Substitutions in a minibinder against a Serratia Mor family protein

The target is a Mor transcription activator family protein from Serratia.

Target sequence: MKNPQDYLPHLTENMRQMVGVIGIDNTLSIMKLYGGQSIEMVSGVKDSVIKRQITQAIGESAADLLIRYFSRETIYIQMVSSVESKILRSKRNQEIGIRFSELIKDNQNYNNAVRVLSGEFALSDRQIYKIITRI

Starting binder sequence: SEKSEEALEIVRKFLAEIEGAIKAGEDFVSAFGPAAITHVSKLFKIFKSKESIRKIVSAFFNYFVSEDKEKALKEIEEVVRENQ

Modelled complex:
Amino acid sequence: MKNPQDYLPHLTENMRQMVGVIGIDNTLSIMKLYGGQSIEMVSGVKDSVIKRQITQAIGESAADLLIRYFSRETIYIQMVSSVESKILRSKRNQEIGIRFSELIKDNQNYNNAVRVLSGEFALSDRQIYKIITRI
Amino acid sequence: SEKSEEALEIVRKFLAEIEGAIKAGEDFVSAFGPAAITHVSKLFKIFKSKESIRKIVSAFFNYFVSEDKEKALKEIEEVVRENQ
């Protein structure tokens, strides 16, 4: 698992809200359980399959709080794999930026640096150009 | 208002609990979850609107990811006062 703090920038607003209510570990558990689905939070008055599953995953206290917080809402549960892909891409792009700075410091011209990075990271020169101009 | 000050005290205790745990060597994630469950439950007793609580929770995250802690704290206090 990646450093949990790395997840925070890549979460949707509803997942960020969920972390604020039940914590990051419990939120990741919900994302593993229902990722890619839209969930309507059921009332706490009736025993339901969803309430039971959530309670088993994160405990009764966190489950009751989560269901109360999102009551009467249908929320999309973000996939963990989507966030992890964004983390990996963010780290890769950061490494590309560092390598670009090193190449320029070693007197490589801009086009040569892009060519070298394209080979090192197996990305097209257009992709490299996009990454380094956004950093 | 007394309800504003009660809510601000809950917020301050929440932030102090997390910062204290981090100073004691606990990582942010381990400290945040238990503290959030405790303190958000208390906020539901003060604030009837979940929209108000959602704004406050959002401001918590901004505090911990912010480079300017003083500004982020003022933003939390403003949100708390505006949602009384």

All structures and outcomes here are computed predictions, and none has been confirmed by experiment.

What does V29G/F44D, in the binder's second helix, do to the starting sequence?

Result: The variant ranks lower, so the start remains the parent sequence. Neither can be placed reliably on the target, which leaves no contacts to compare. In general, glycine and aspartate both support helices poorly.

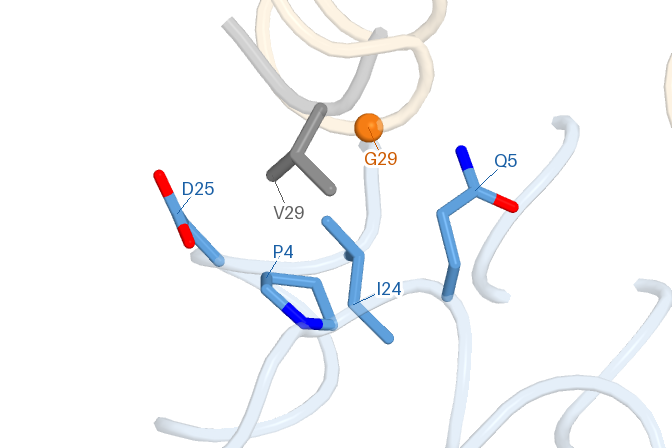
V29G near target Gln5, Ile24 and Asp25, with the old side chain gray, the new one orange and target residues blue. Dashes in these pictures mark polar contacts in a single prediction; the description keeps to bonds found in a majority of the models.

How does K50F/F61I, in the third helix, fare?

Result: Computed binding goes down. An aromatic ring replaces a positive charge at 50 and a branched side chain replaces the ring at 61, but the binder's position remains uncertain.

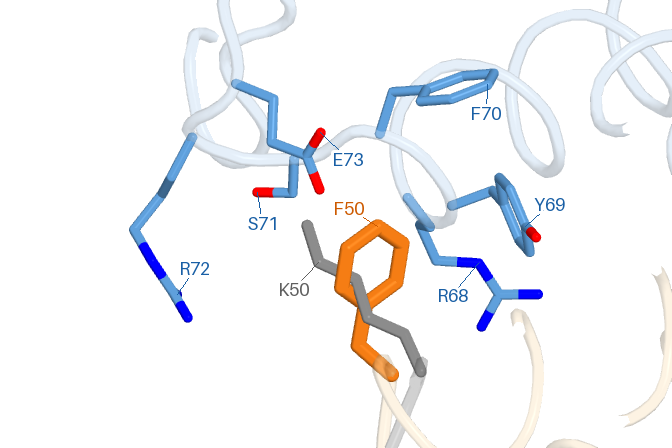
K50F beside target Tyr69, Ser71 and Glu73.

What happens with K50Y/V57A?

Result: It scores below the parent sequence. Adding a tyrosine to the third helix while trimming a nonpolar side chain produces no dependable interface, so contacts cannot explain the drop.

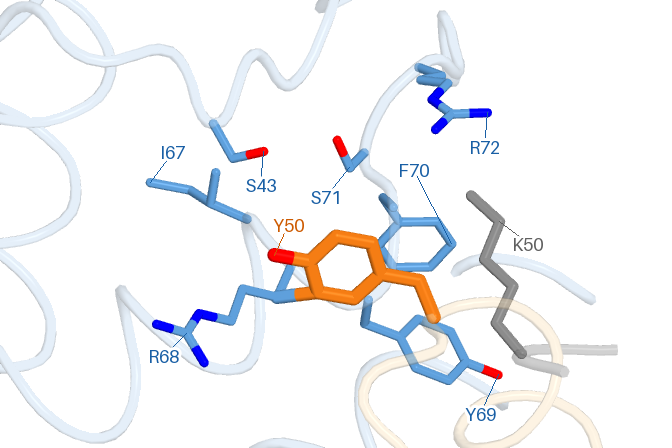
K50Y with target Arg68, Tyr69 and Ser71.

What is the effect of K50L/R54T?

Result: This is a predicted loss, and the starting sequence stays. The third helix gives up two long, positively charged side chains, and the binder still has no settled placement.

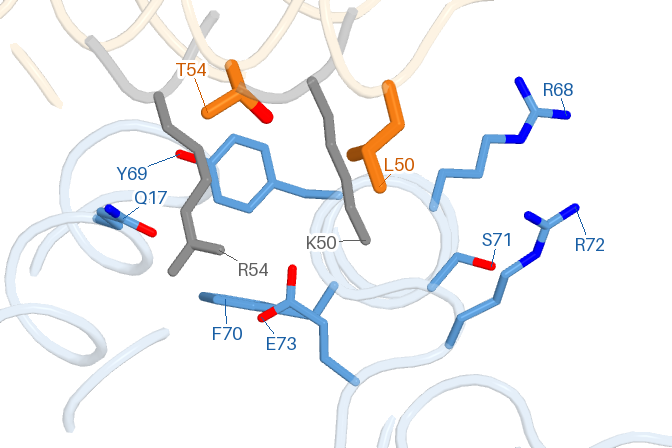
K50L/R54T near target Gln17, Tyr69, Ser71 and Glu73.

What does F61Y do?

Result: Computed binding goes up sharply, and the variant becomes the parent sequence. The binder now takes a well-defined position, with its third-helix Tyr61 lying against target Arg16 and Val19. The only addition is a hydroxyl group. Tyrosine may suit this partly polar patch because its ring can cover valine and the carbon stem of arginine while its tip can form hydrogen bonds.

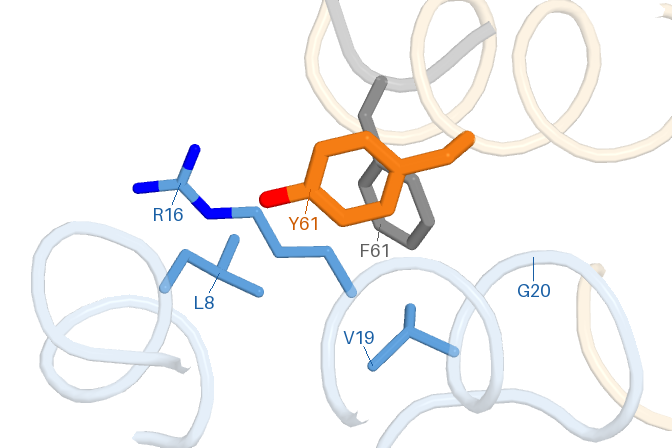
F61Y among target Leu8, Arg16, Val19 and Gly20.

How does the new parent sequence respond to F44R/F64L?

Result: The variant ranks far lower and loses its defined placement. In the parent, binder Phe44 rests against target Leu65, Arg68 and Tyr69, while binder Phe64 covers target Leu8, Val19 and Ile24. Arginine at 44 may repel target Arg68, and leucine at 64 may underfill a nonpolar patch. Either could be responsible.

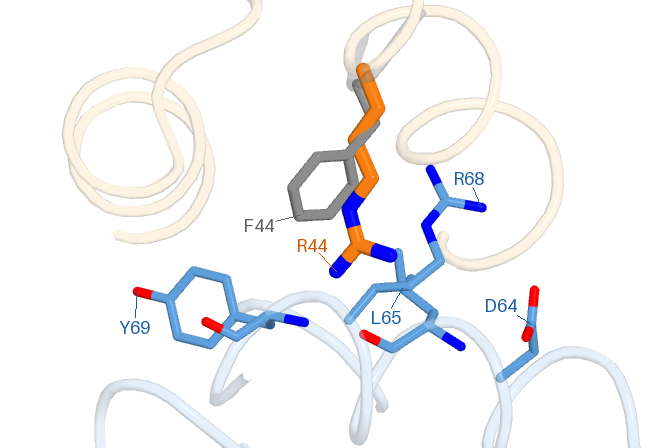
F44R laid onto the earlier pose, near target Leu65, Arg68 and Tyr69.

What comes of I37M, in the second helix?

Result: The predicted loss is large. Binder Ile37 nestles among target Ile22, Ser61, Ala62 and Leu65, and methionine keeps all but Ser61. Farther away, binder Phe64 parts from target Val19 and Ile24. The longer, unbranched side chain may shift how the whole binder sits, suggesting that shape matters here as well as hydrophobicity.

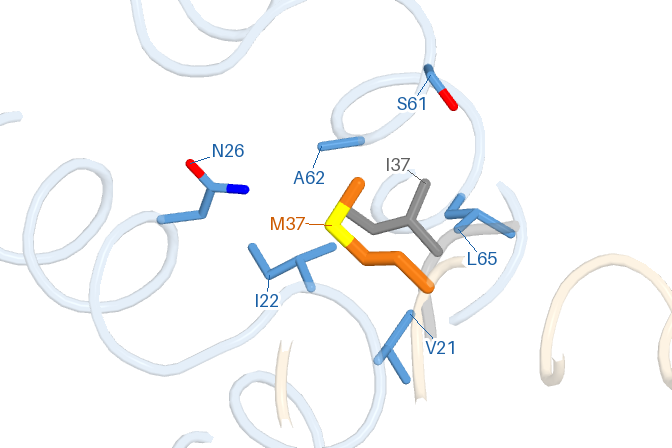
I37M among target Ile22, Ser61, Ala62 and Leu65.

Where does A36R/K50A rank?

Result: It ranks far below the parent sequence, with no reliable docking. Binder Ala36 originally grazes target Gly20, Val21 and Leu65, where arginine may be too bulky. Binder Lys50 donates a hydrogen bond to the backbone of target Ser71, which an alanine side chain cannot do. The two effects are not separated.

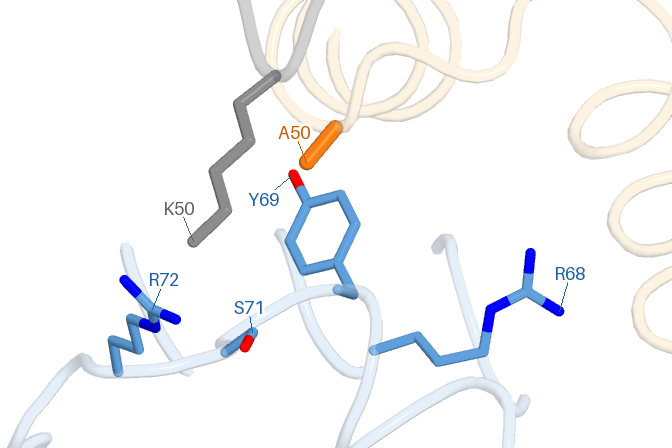
K50A beside target Arg68, Tyr69 and Ser71.

How does I37A/F44L compare?

Result: Computed binding falls steeply, and the placement becomes uncertain. Both substitutions shrink second-helix side chains that meet target Leu65. Binder Ile37 also reaches target Ile22, Ser61 and Ala62, and binder Phe44 reaches target Arg68 and Tyr69. Lost nonpolar coverage is a plausible cause, though this pair does not show where it matters.

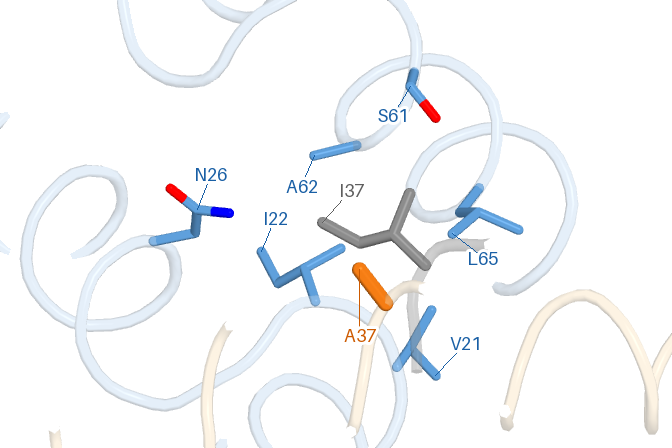
I37A with target Ile22, Ser61, Ala62 and Leu65.

What follows from K50F/R54I?

Result: The variant scores far below the parent sequence and has no settled position. Binder Arg54 normally leans on target Tyr69 and forms a salt bridge with target Glu73, while binder Lys50 bonds to the target's Ser71 backbone. Nonpolar replacements can make neither polar interaction, which probably contributes to the drop.

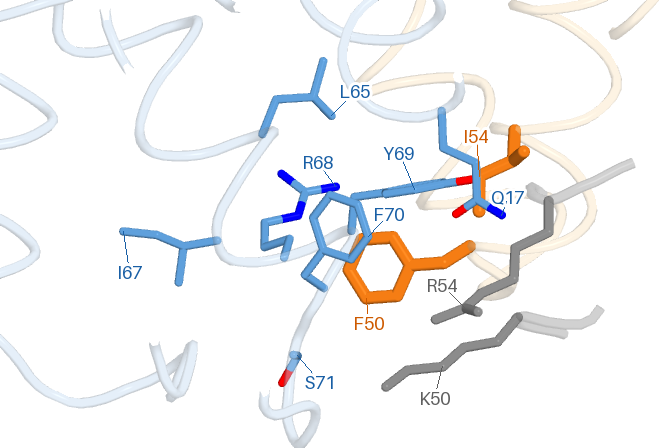
K50F/R54I laid onto the earlier pose, near target Gln17, Tyr69 and Ser71.

What does the aromatic exchange Y61H/F64Y do?

Result: It brings a large predicted loss, leaving the interface undefined. Histidine offers target Arg16 and Val19 a smaller ring than binder Tyr61 does. Tyrosine at 64 would bring a hydroxyl toward the nonpolar target residues Leu8, Val19 and Ile24. Keeping both positions aromatic is evidently not enough.

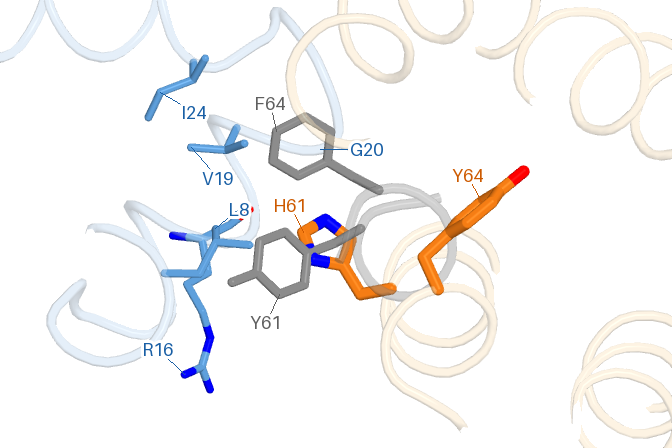
Y61H/F64Y with target Leu8, Arg16, Val19 and Ile24.

How does Y61F/E82K fare?

Result: It ranks much lower. Binder Phe61 touches target Leu8 and Arg16 but not Val19, and binder Phe64 leaves target Leu8, Val19 and Ile24. Binder Val29, Phe32 and Val40 pick up target Ile24, Val19 and Val21, respectively, suggesting a shifted binder. Position 82, in the fourth helix, makes no lasting contact with either side chain. Given the effect of F61Y alone, the missing hydroxyl is the likelier cause.

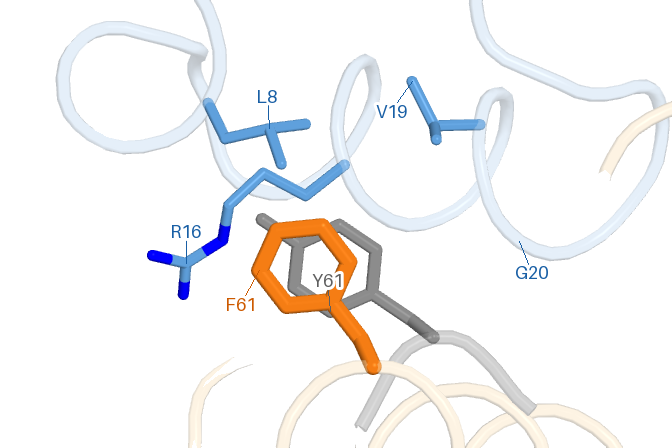
Y61F among target Leu8, Arg16 and Val19.

What happens with Y61R/V65A?

Result: Computed binding goes far down. Binder Arg61 only brushes target Arg16 and Gly20, perhaps because like charges repel, and binder Ala65 loses valine's contact with target Leu8. Binder Ile37 separates from target Leu65, as does binder Phe64 from target Leu8 and Val19. New contacts from binder Val29 to target Gln5 and Ile24 do not compensate.

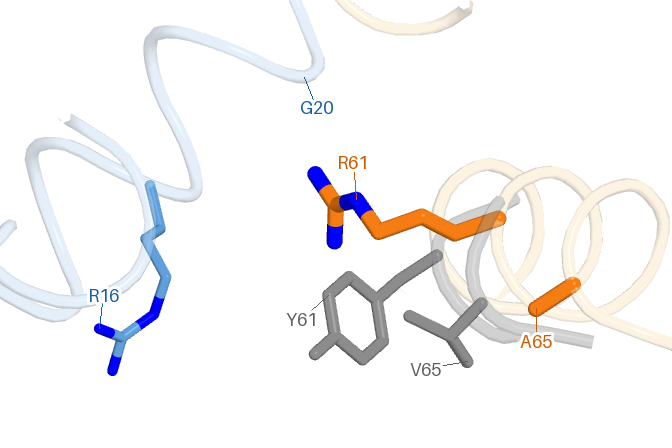
Y61R/V65A near target Arg16 and Gly20, with the old binder laid onto the new pose.

What is the effect of K50Q/R54L?

Result: The predicted loss is large, and the binder no longer docks reliably. Glutamine could in principle replace lysine's hydrogen bond to target Ser71, but leucine cannot replace arginine's salt bridge to target Glu73. This part of the third helix appears to benefit from positive charge.

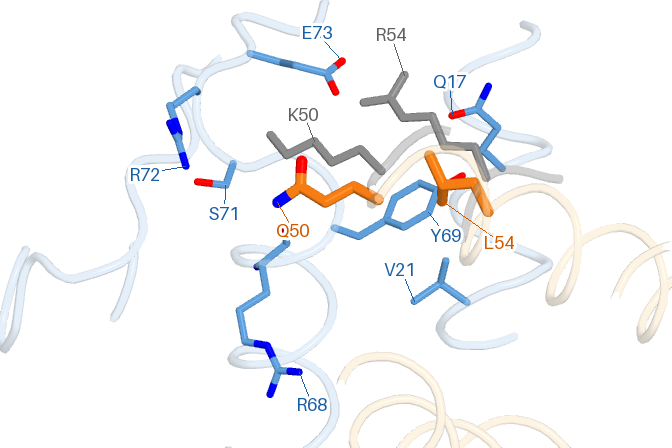
K50Q/R54L laid onto the earlier pose, near target Tyr69, Ser71 and Glu73.

Where does K45E/I53M rank?

Result: It ranks higher and becomes the parent sequence, retaining F61Y. Binder Lys45, in the second helix, has no consistent partner, whereas Glu45 forms a salt bridge with target Arg68. In the third helix, Met53 only skims the target's Tyr69, against which isoleucine rested, and binder Ile37 and Phe44 both lose target Leu65. The new charge pair plausibly outweighs this looser packing, but neither substitution is tested alone.

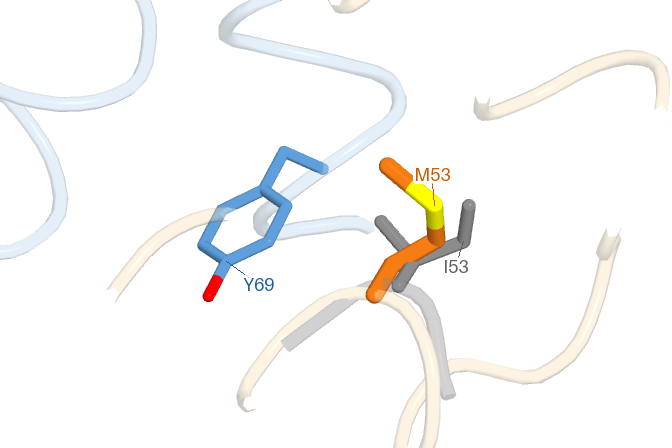
I53M beside target Tyr69.

How does this parent sequence respond to F32H/G33M?

Result: Computed binding drops sharply, and the placement turns uncertain. In the parent's second helix, Phe32 lies over target Gly20 and Gly23, and binder Gly33 lightly meets target Ile22 and Gly23. Glycines allow a close approach, so methionine may act as a wedge, while histidine may cover the flat surface less well.

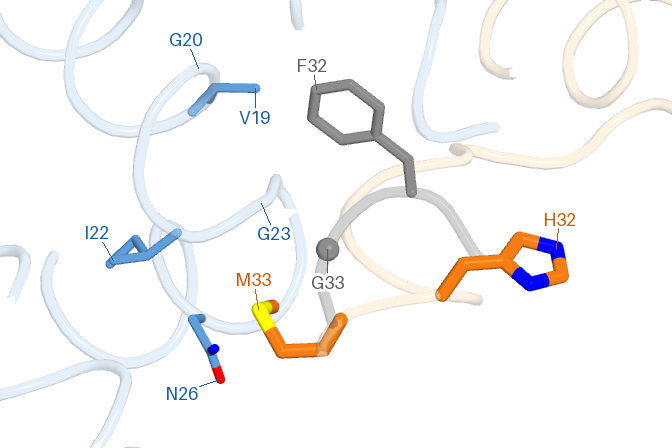
F32H/G33M with target Gly20, Ile22 and Gly23.

What does S41P do?

Result: The variant scores far below the parent sequence. Binder Pro41 makes fuller contact with target Leu65 than serine does, so the contacts do not explain the loss. Proline lacks a backbone amide hydrogen and probably disturbs the second helix.

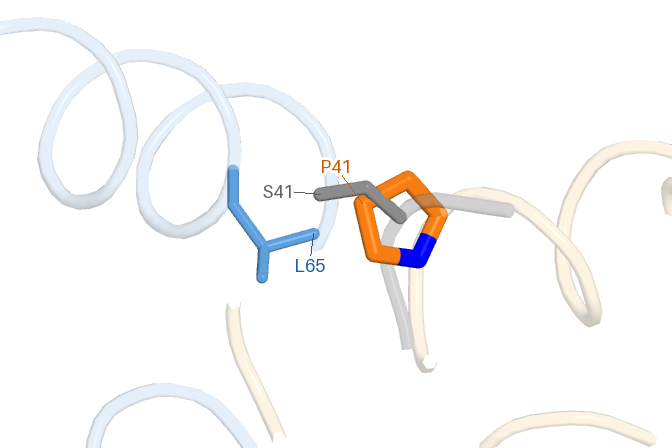
S41P beside target Leu65.

What comes of F44L/S52V?

Result: It is a predicted gain, carried forward as the parent sequence. Binder Leu44 stays against target Arg68 but gives up target Tyr69. Binder Ile37 regains target Leu65, and binder Arg54 and Ser58 gain hydrogen bonds to target Asn14 and Gln17, respectively. The smaller leucine may let the helices settle differently. Neither serine nor valine at third-helix position 52 holds a target contact, though an indirect contribution is possible. Leucine's acceptance here hints that I37A drove the earlier I37A/F44L loss, albeit in a different parent.

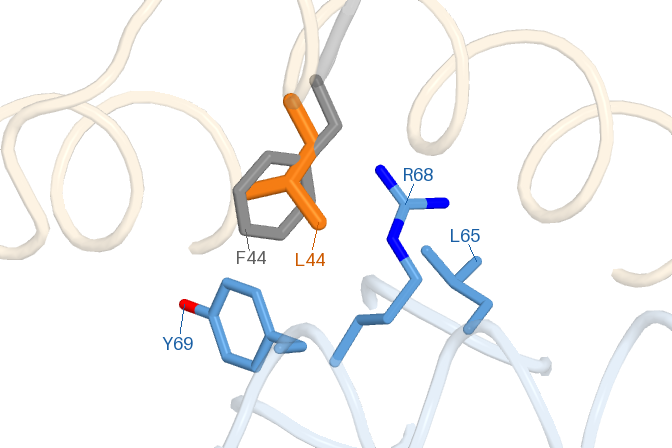
F44L with target Leu65, Arg68 and Tyr69.

How does I37V/S41D compare?

Result: It ranks far lower. Binder Val37 keeps target Ile22, Ser61 and Ala62 but, being a carbon shorter, misses Leu65. Binder Asp41 presses against target Leu65 and forms a salt bridge with target Arg68, both of which serine only grazes. The shorter side chain at 37 or aspartate's low helix propensity may outweigh these additions.

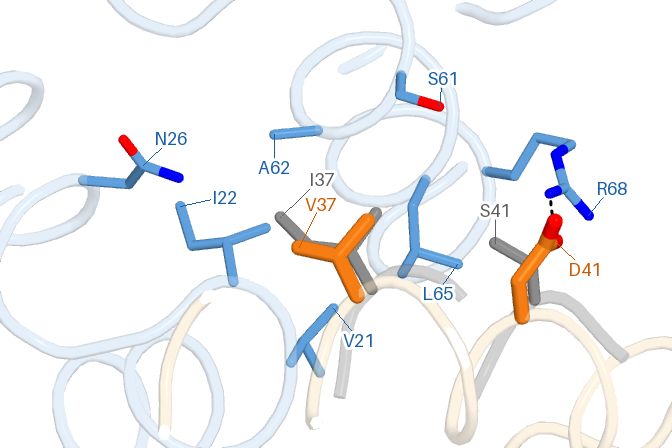
I37V/S41D among target Ile22, Ala62, Leu65 and Arg68.

The best design overall carries F44L/K45E/S52V/I53M/F61Y. It ranks far above the start and has a confidently predicted interface.

Final binder sequence: SEKSEEALEIVRKFLAEIEGAIKAGEDFVSAFGPAAITHVSKLLEIFKSKEVMRKIVSAFYNYFVSEDKEKALKEIEEVVRENQ

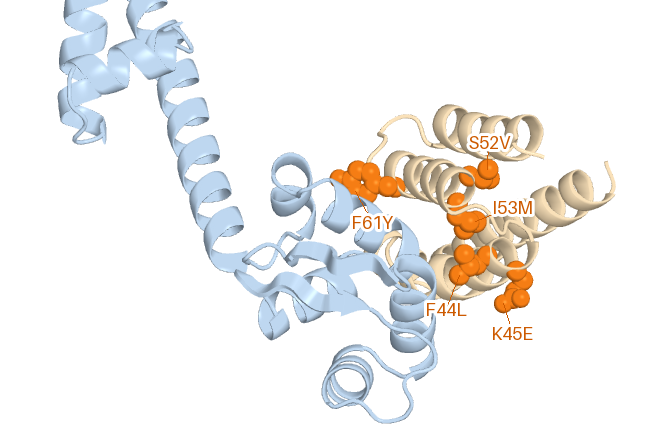
The final complex, with the target pale blue, the binder pale orange and side chains that differ from the start as orange spheres.

The predictions favor a binder that meets this target with its second and third helices. The clearest preference is tyrosine at 61, which in the final model lies against target Arg16 and Val19 and hydrogen-bonds to the target's Leu8 backbone. Nonpolar side chains complete the packing: binder Phe64 and Val65 at target Leu8, binder Val57 between target Val21 and Tyr69, binder Phe32 over target Gly20 and Gly23, and binder Ile37 and Val40 at target Leu65.

Around these, the predictions favor matched polar partners. Binder Lys50 and Arg54 pair with target Glu73, binder Ser58 bonds to target Gln17, and binder Glu45 pairs with target Arg68, which also meets the binder's nonpolar Leu44. They disfavor methionine at 37, proline at 41 and phenylalanine at 61. Paired substitutions add less certain warnings against shrinking 37, replacing phenylalanine at 32 or 64, adding bulk at 33 or 36, placing a charge at 44, and removing the positive charges at 50 and 54.